Mutations in an antibody Fv against a Lysinibacillus ORF6C domain-containing protein

The starting design is an antibody Fv that sits across a largely helical face of an ORF6C domain-containing protein from Lysinibacillus. The target sequence may represent just one domain of that protein. All structures and outcomes here come from computational prediction, and real binding may differ. Residues are numbered sequentially along each chain, not by an antibody numbering scheme.

Target: MPVLQQGECRRLRTAIGARIYQLTTIKGAQGPLYKALYSALKERYHVDSYSSIHPKDLQDAIRFVESWKG

Starting design: VH: QVQLKESGPGLVAPSQSLSITCTVSGFSLTSNDVHWVRQPPGKGLEWLGVIYILGNPLYNSALMSRLSINRDNSKSQVFLKLNSLQTDDTAIYYCAREPVDKDVDFDYWGQGTLVTVSA VL: DIQMTQSPASLSASVGETVTITCRASENIRNFLAWYQHKQGKSPQLLVYNANNLAEGVPSRFSGSGSGTQFSLKINSLQPEDFGSYYCQHDDSLEITFGGGTKLEIK

Predicted structure:
Amino acid sequence: MPVLQQGECRRLRTAIGARIYQLTTIKGAQGPLYKALYSALKERYHVDSYSSIHPKDLQDAIRFVESWKG
Amino acid sequence: QVQLKESGPGLVAPSQSLSITCTVSGFSLTSNDVHWVRQPPGKGLEWLGVIYILGNPLYNSALMSRLSINRDNSKSQVFLKLNSLQTDDTAIYYCAREPVDKDVDFDYWGQGTLVTVSA
Amino acid sequence: DIQMTQSPASLSASVGETVTITCRASENIRNFLAWYQHKQGKSPQLLVYNANNLAEGVPSRFSGSGSGTQFSLKINSLQPEDFGSYYCQHDDSLEITFGGGTKLEIK
Repeated sequence: MPVLQQGECRRLRTAIGARIYQLTTIKGAQGPLYKALYSALKERYHVDSYSSIHPKDLQDAIRFVESWKG
Repeated sequence: QVQLKESGPGLVAPSQSLSITCTVSGFSLTSNDVHWVRQPPGKGLEWLGVIYILGNPLYNSALMSRLSINRDNSKSQVFLKLNSLQTDDTAIYYCAREPVDKDVDFDYWGQGTLVTVSA
Repeated sequence: DIQMTQSPASLSASVGETVTITCRASENIRNFLAWYQHKQGKSPQLLVYNANNLAEGVPSRFSGSGSGTQFSLKINSLQPEDFGSYYCQHDDSLEITFGGGTKLEIK
């Protein structure tokens, strides 16, 4: 089963980081938000790691992250 | 002709702040992440943090209370600031590039700049 | 936080020998592991990415292997320019961690 390659994982992590930074710039508040967003990704795509998302879902995952509210 | 070059203060007293500038050429900060890594004398490499292509930083959690990373895209510069220096912050400090469009890690590094924290 | 345990810490070998350096991750990191060479007075240089892909310009006597939690860097037929320090690094999480390093010295 195909999964995200290193560069694709990097692109998704970039989107995650940018979204968390939009939600808050307070360093102490970012940790819980990262944890919640990674969990939301795993639940949405039924995977045990964000890196196991199918490559065909990468753009959907990025859009999900970009609109994620916390 | 990808290049990164660190410029730092050399010698700094404890409790003061360290500021290092990484000047880059041959690539854009909007398509490449820039990482900061240090090596204390006689020790290994320690990752400090990154500034991503969208301008948001991420820090080593052990240092994040003292550390900030910023950039100026128009000057092709990335800045590292480390507050409340102690002698064990003595290290060679590097900046390194990670392209976002390739499956490589830190493919280009600066030459490094030695910072000594001494009373 | 993913921790990287690298061994041995120090290794002596002669030109022409084959050596292997190992790296162990505290969690499954798939193949998201890089190897760097770091010679004193120089910048680190990327050798291997994705556990087994040689970086551009790296001689074929270097090879990486492993996946999951166990990884190796093999250097066949050591040359004088290969002596220095070697570091593994994971790239499977937000924070980056390097192994403790291996100093490869001439015997």

CDR-H3 gathers around target Arg10, offering it backbone hydrogen bonds and salt bridges from VH Glu98 and Asp105. VL Asp91 pairs with target Arg10 and Arg13. Farther along that helix, CDR-H2 lies against target Thr14, Gly17, Ala18 and Tyr21, while the VH framework backbone hydrogen-bonds to target Lys27. The VL loops also reach target Leu4, Gln6, Cys9, Tyr34, Tyr38 and Ser51. Each variant is built on and compared with the incumbent, the best design up to that point.

Variant 1. Taken on its own, VH N56I is predicted to disfavor binding strongly. In CDR-H2, Asn56 hydrogen-bonds to the backbone of target Gly17 and packs against Ala18 and Tyr21. With isoleucine, no reliable pose emerges. Its branched, nonpolar side chain cannot donate a hydrogen bond and may fit poorly so close to the helix. The starting design remains the incumbent.

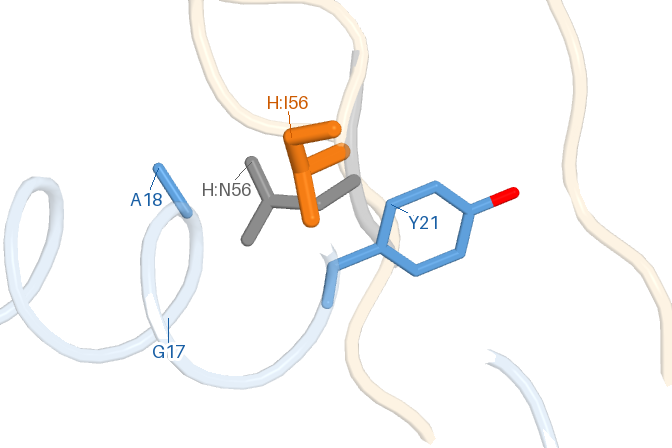
VH N56I beside target Gly17, Ala18 and Tyr21, with the old side chain in gray, the new one in orange and target residues in blue. Each close-up shows one of several predicted models, with close polar atoms joined by dashes; some don't hold up in repeat predictions, and the text doesn't count them.

Variant 2. Predicted binding under VL R30V is severely impaired. Arg30 reaches from CDR-L1 to hydrogen-bond with the backbone of target Leu4 and Ser51, whereas the valine variant cannot be placed with confidence. Valine probably lacks both the reach and the polar tip to hold this edge of the site. The mutation is dropped.

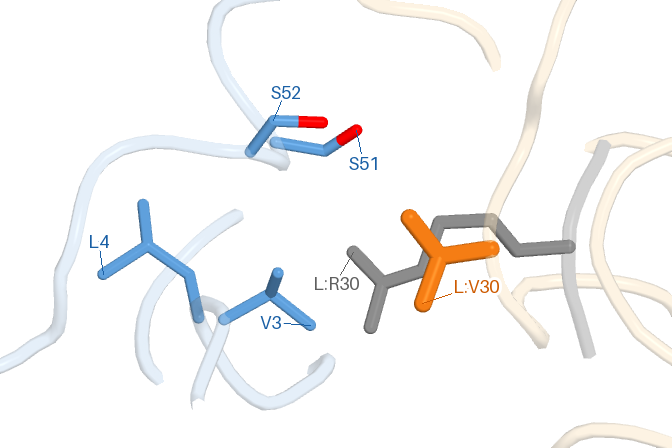
VL R30V near target Val3, Leu4, Ser51 and Ser52.

Variant 3. Under VH L54V, the modelled affinity moves downward. Leu54 in CDR-H2 rests on target Thr14 and Ala18, a turn apart on the helix. The variant's pose is uncertain, so its contacts cannot be read, but the shorter valine may be unable to cover both small side chains. Leucine stays.

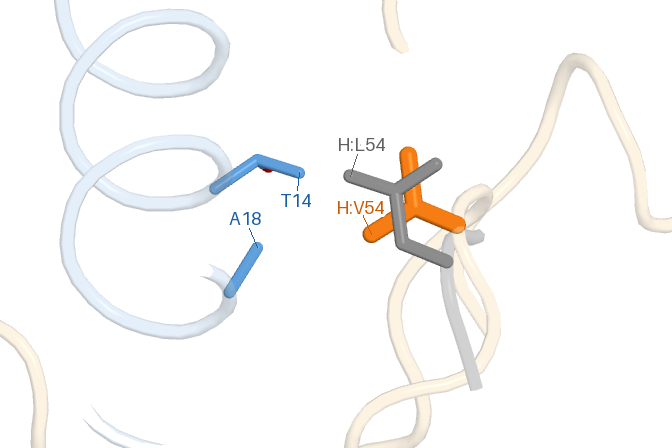
VH L54V beside target Thr14 and Ala18.

Variant 4. VL Y49R is expected to make the binder less sticky toward the target. Framework Tyr49 only grazes target Gln6, and arginine finds no lasting contact. Neighboring VL Asn50 stops packing on target Gln6, although VH Asn56 gains packing on target Gly17. The tyrosine may serve mainly to position CDR-L2, and it is retained.

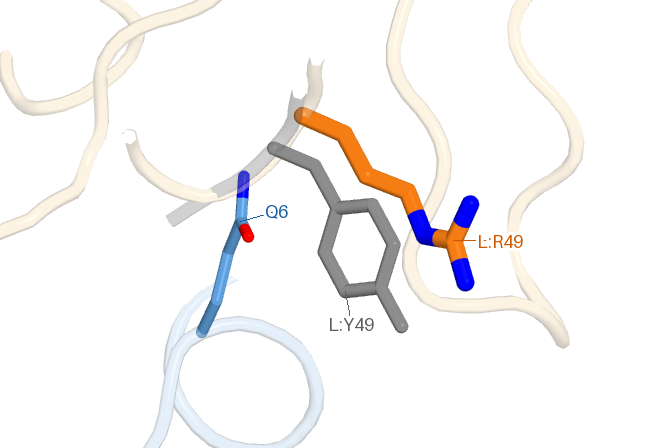
VL Y49R near target Gln6.

Variant 5. With VL L94F, predicted affinity roughly matches the incumbent's. Leu94 in CDR-L3 packs against target Tyr34 and Tyr38, while phenylalanine keeps only Tyr34. This aromatic patch seems to accept a larger hydrophobic group without rewarding it. The incumbent is unchanged.

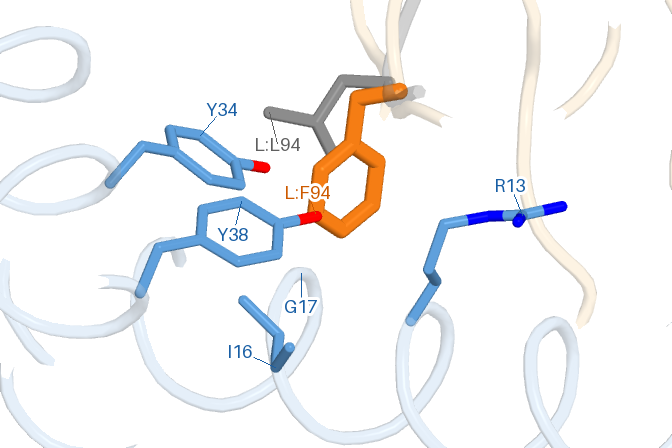
VL L94F among target Arg13, Ile16, Gly17, Tyr34 and Tyr38.

Variant 6. The computed outcome for VH F106N is a loss. Neither side chain at this CDR-H3 position makes sustained contact with the target, and the only change, added packing of VH Asn56 on target Gly17, does not explain the result. An aromatic residue here commonly supports the loop base and the pairing of VH with VL, which asparagine may do less well. Phe106 is kept.

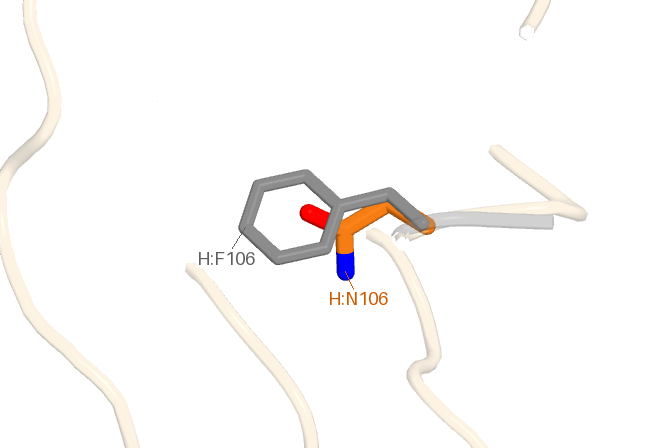
VH F106N, with no target residue close enough to be drawn.

Variant 7. By itself, VL N50D appears to weaken predicted binding. Asn50 in CDR-L2 packs on and hydrogen-bonds to target Gln6, which aspartate merely brushes. VL Phe32 picks up target Gln5, but VH Ile53 loses target Thr14, VH Leu54 loses target Ala18, and VH Asp105 loses its salt bridge to target Arg10. Replacing a hydrogen-bond donor with a negative charge may shift how the whole Fv sits. The mutation is set aside.

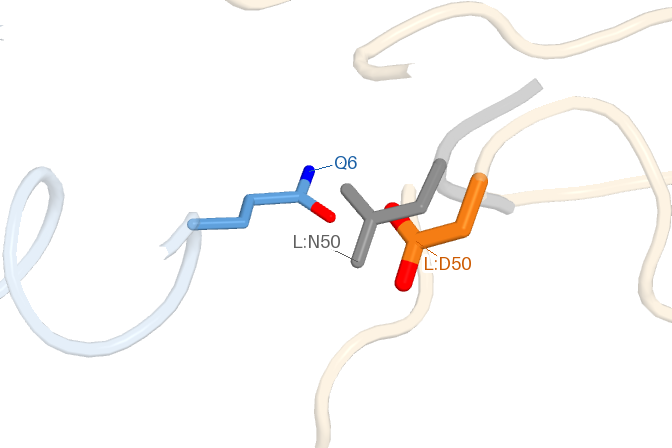
VL N50D beside target Gln6.

Variant 8. Modelled binding under VH Y52Q is improved. Tyr52 in CDR-H2 makes only glancing contact with target Thr14, and glutamine lightly touches Arg13, Thr14 and Gly17. Elsewhere, VL Asp92 gains a hydrogen bond to target Tyr50. Since the glutamine's own contacts are faint, the benefit may come from a slimmer, flexible side chain letting the Fv settle against the helix. This variant becomes the incumbent.

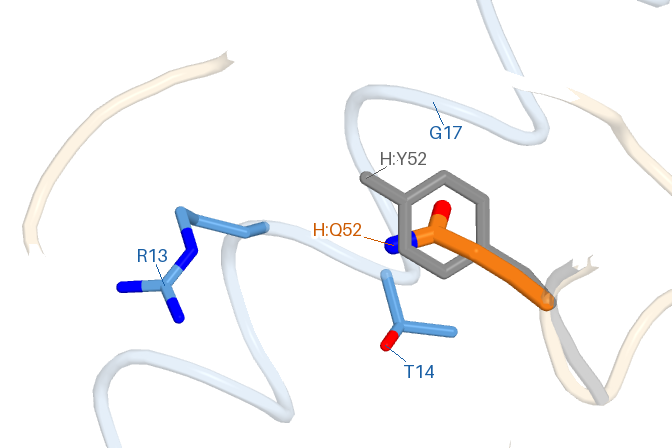
VH Y52Q near target Arg13, Thr14 and Gly17.

Variant 9. Under VH N56Y, the predicted affinity hardly moves. In the new incumbent, Asn56 packs on target Tyr21, and tyrosine covers Ala18 as well. VH Pro99 gains a backbone hydrogen bond to target Arg10, but VH Leu54 loses target Ala18 and VL Asp92 loses its bond to target Tyr50. These changes seem to cancel. Bulk alone is therefore unlikely to explain the isoleucine result. Asn56 stays.

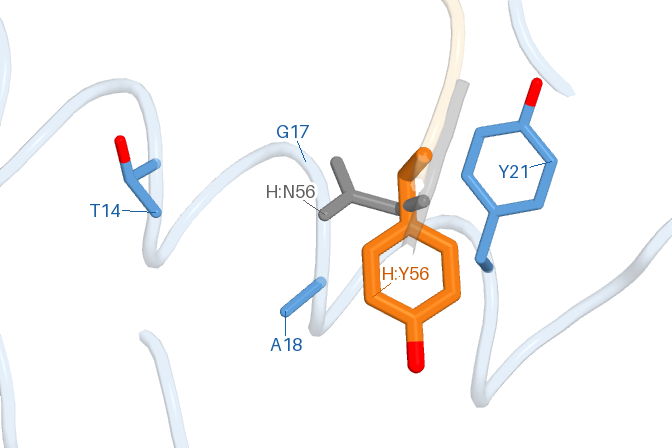
VH N56Y beside target Thr14, Gly17, Ala18 and Tyr21.

Variant 10. VH N56D is predicted to leave the binder far less sticky toward the target. Where Asn56 rests on target Tyr21, the similarly shaped aspartate yields no dependable pose. A carboxylate is probably costly to bury against this uncharged stretch of helix. Asparagine and tyrosine are both neutral and able to donate a hydrogen bond, which may distinguish them from aspartate and isoleucine. The mutation is discarded.

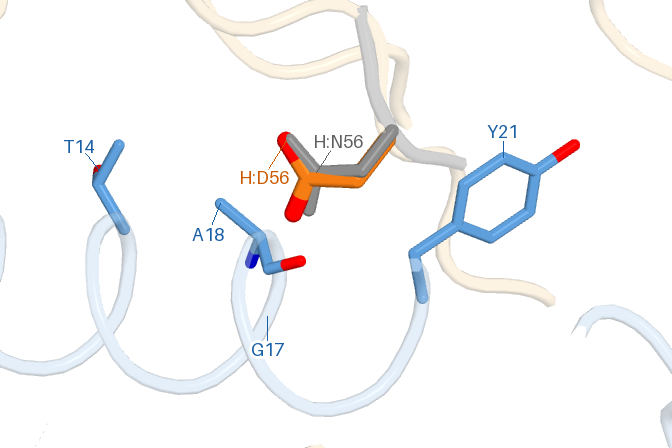
VH N56D beside target Thr14, Gly17, Ala18 and Tyr21.

Variant 11. With VH Y59F, computed affinity is about level with the incumbent's. Both residues pack against target Lys27 from the end of CDR-H2. This suggests that the ring supplies the contact and the hydroxyl adds little. Tyr59 is carried forward.

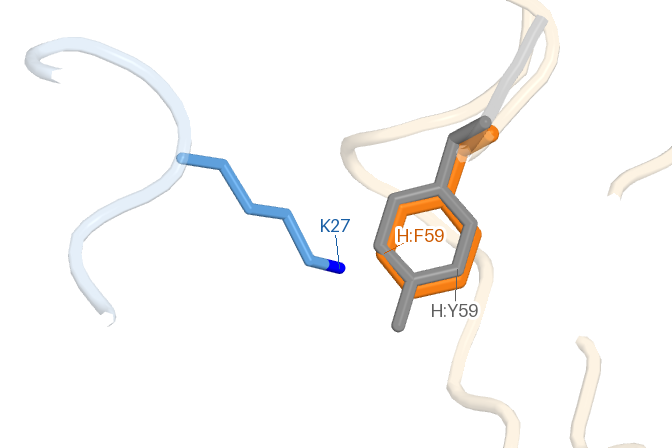
VH Y59F beside target Lys27.

Variant 12. For VH P57S, the predicted result is a loss against the incumbent. Pro57 in CDR-H2 packs on target Tyr21, and serine exchanges that packing for a backbone hydrogen bond to the same residue. The bond apparently does not make up for proline's nonpolar ring or its restraint on the loop. Proline remains.

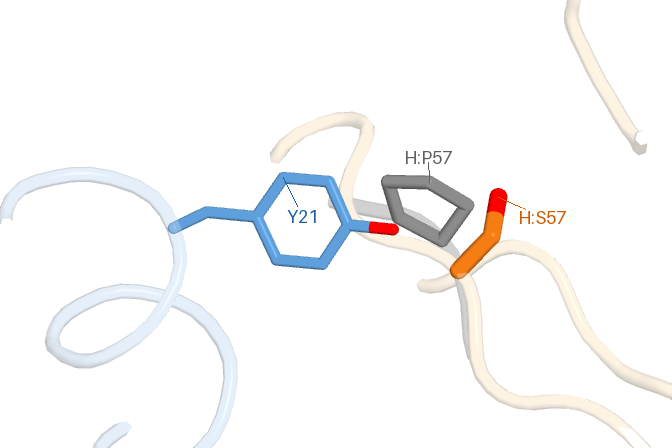
VH P57S beside target Tyr21.

Variant 13. Taken alone, VH E98R is predicted to favor binding. Glu98 in CDR-H3 packs on target Arg10 and forms a salt bridge with it. Arginine keeps the packing but puts positive charge close to target Arg10 and Arg13. VH Asp103 gains a backbone hydrogen bond to target Arg10, while VH Asp105 and VL Asn50 lose their hydrogen bonds to target Gln6. These contacts do not readily explain the gain, though nearby binder aspartates may offset the repulsion. E98R joins Y52Q in the incumbent.

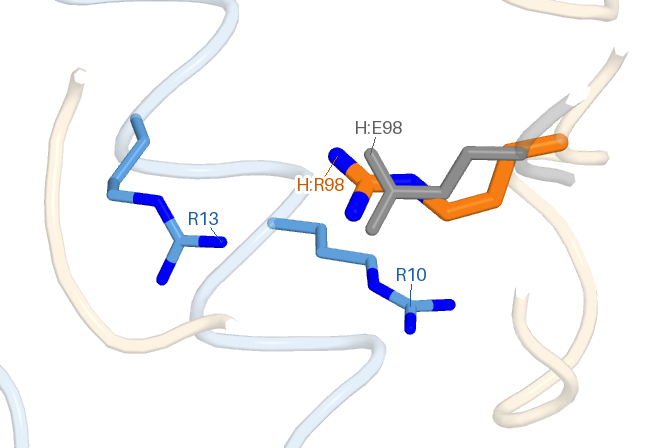
VH E98R near target Arg10 and Arg13.

Variant 14. With VH P57T and VL L94I together, predicted binding is impaired. VH Thr57 only skims target Tyr21, where proline packed against it, while VL Ile94 keeps leucine's contacts with target Tyr34 and Tyr38. Losing the proline is the likelier cause, given the serine result, but this variant cannot separate the mutations. Neither is adopted.

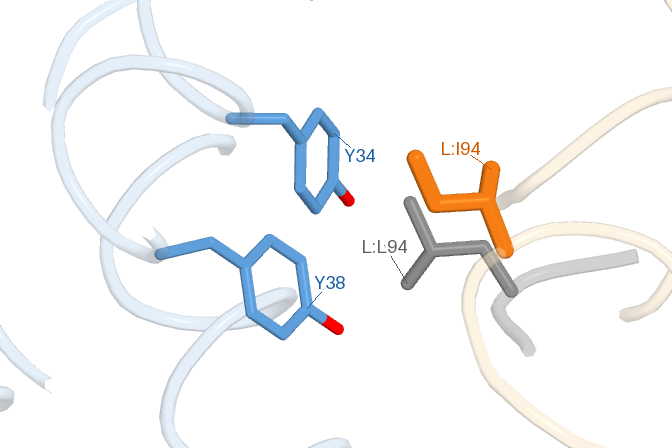
VL L94I beside target Tyr34 and Tyr38.

Variant 15. Under VL R30Q and VL N50R, the expected affinity stays about the same. Gln30 hydrogen-bonds to target Ser51 but gives up arginine's bond to the Leu4 backbone. Position 50 only grazes target Gln6, both before and after. VL Asp91 adds packing on target Arg10 and a backbone hydrogen bond to Arg13, while VH Asn56 loses packing on target Gly17. Glutamine may preserve some of the polar reach that valine lacks, although the paired mutations could mask each other. The incumbent stands.

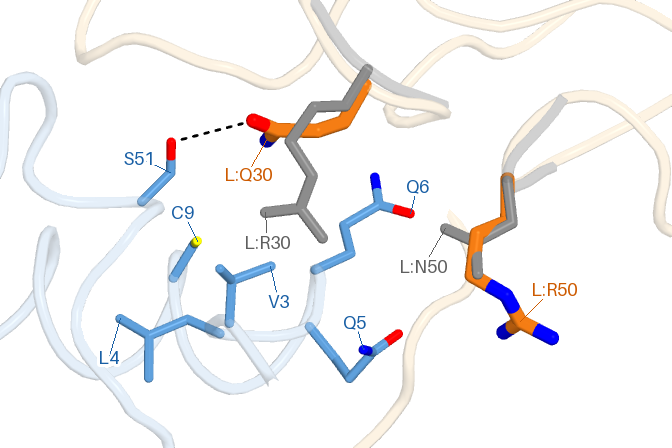
VL R30Q and N50R near target Leu4, Gln6, Cys9 and Ser51.

Variant 16. Together, VH D103S and VL D92E make the modelled binder stickier toward the target. In CDR-H3, Ser103 gives up aspartate's hydrogen bond to the target Gly7 backbone, packs on Gln6 and keeps the backbone bond to Arg10. In CDR-L3, Glu92 still hydrogen-bonds to target Tyr50, now through a backbone contact. VH Pro99 gains a backbone hydrogen bond to target Arg10, and VH Val100 packs on target Arg10 and Arg11. VH Asn56 loses packing on target Gly17, as does VL Leu94 on target Tyr38. A closer fit of CDR-H3 may account for the gain, but neither mutation can be credited alone. Both are kept.

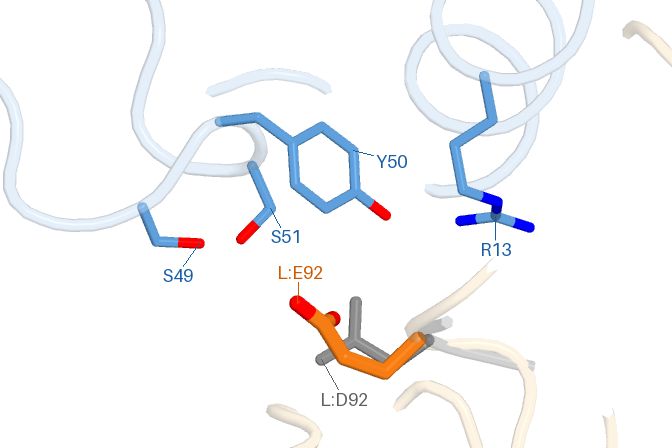
VL D92E near target Arg13, Ser49, Tyr50 and Ser51.

The best design overall carries VH Y52Q, E98R and D103S with VL D92E. It is predicted to bind far better than the starting design, and its interface is modelled with confidence.

Final design: VH: QVQLKESGPGLVAPSQSLSITCTVSGFSLTSNDVHWVRQPPGKGLEWLGVIQILGNPLYNSALMSRLSINRDNSKSQVFLKLNSLQTDDTAIYYCARRPVDKSVDFDYWGQGTLVTVSA VL: DIQMTQSPASLSASVGETVTITCRASENIRNFLAWYQHKQGKSPQLLVYNANNLAEGVPSRFSGSGSGTQFSLKINSLQPEDFGSYYCQHDESLEITFGGGTKLEIK

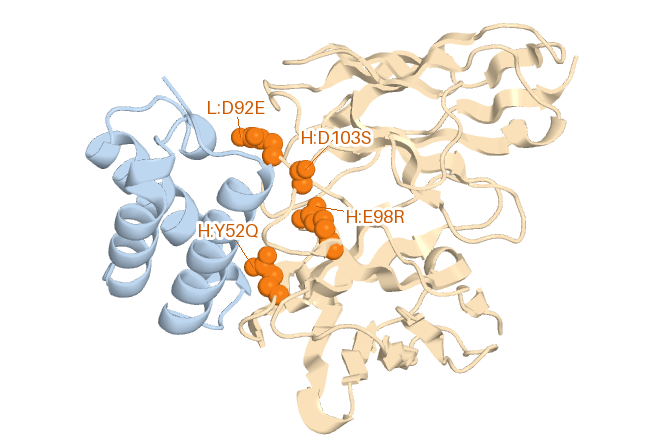
The whole final complex, with the target in pale blue, the binder in pale orange and side chains that differ from the start as orange spheres.

The predictions favor a binder that wraps target Arg10 in CDR-H3 backbone hydrogen bonds and packing, with salt bridges from VH Asp105 and from VL Asp91, which also engages target Arg13. Charge matching alone is a poor guide here, since arginine is preferred to glutamate at VH 98. Serine at VH 103 and glutamate at VL 92 are supported only as a pair.

Along target Thr14 to Tyr21, the predictions favor glutamine at VH 52, leucine at VH 54, neutral asparagine or tyrosine at VH 56 and proline at VH 57. Either tyrosine or phenylalanine at VH 59 suits target Lys27, and leucine or phenylalanine at VL 94 suits target Tyr34. The edge at target Leu4 and Ser51 appears to want a long polar side chain at VL 30, and asparagine at VL 50 serves target Gln6.

The clearest predicted liabilities are isoleucine or aspartate at VH 56 and valine at VL 30. The predictions also argue against valine at VH 54, serine at VH 57 and aspartate at VL 50, and they favor keeping the aromatics VL Tyr49 and VH Phe106 even though these make little or no contact with the target.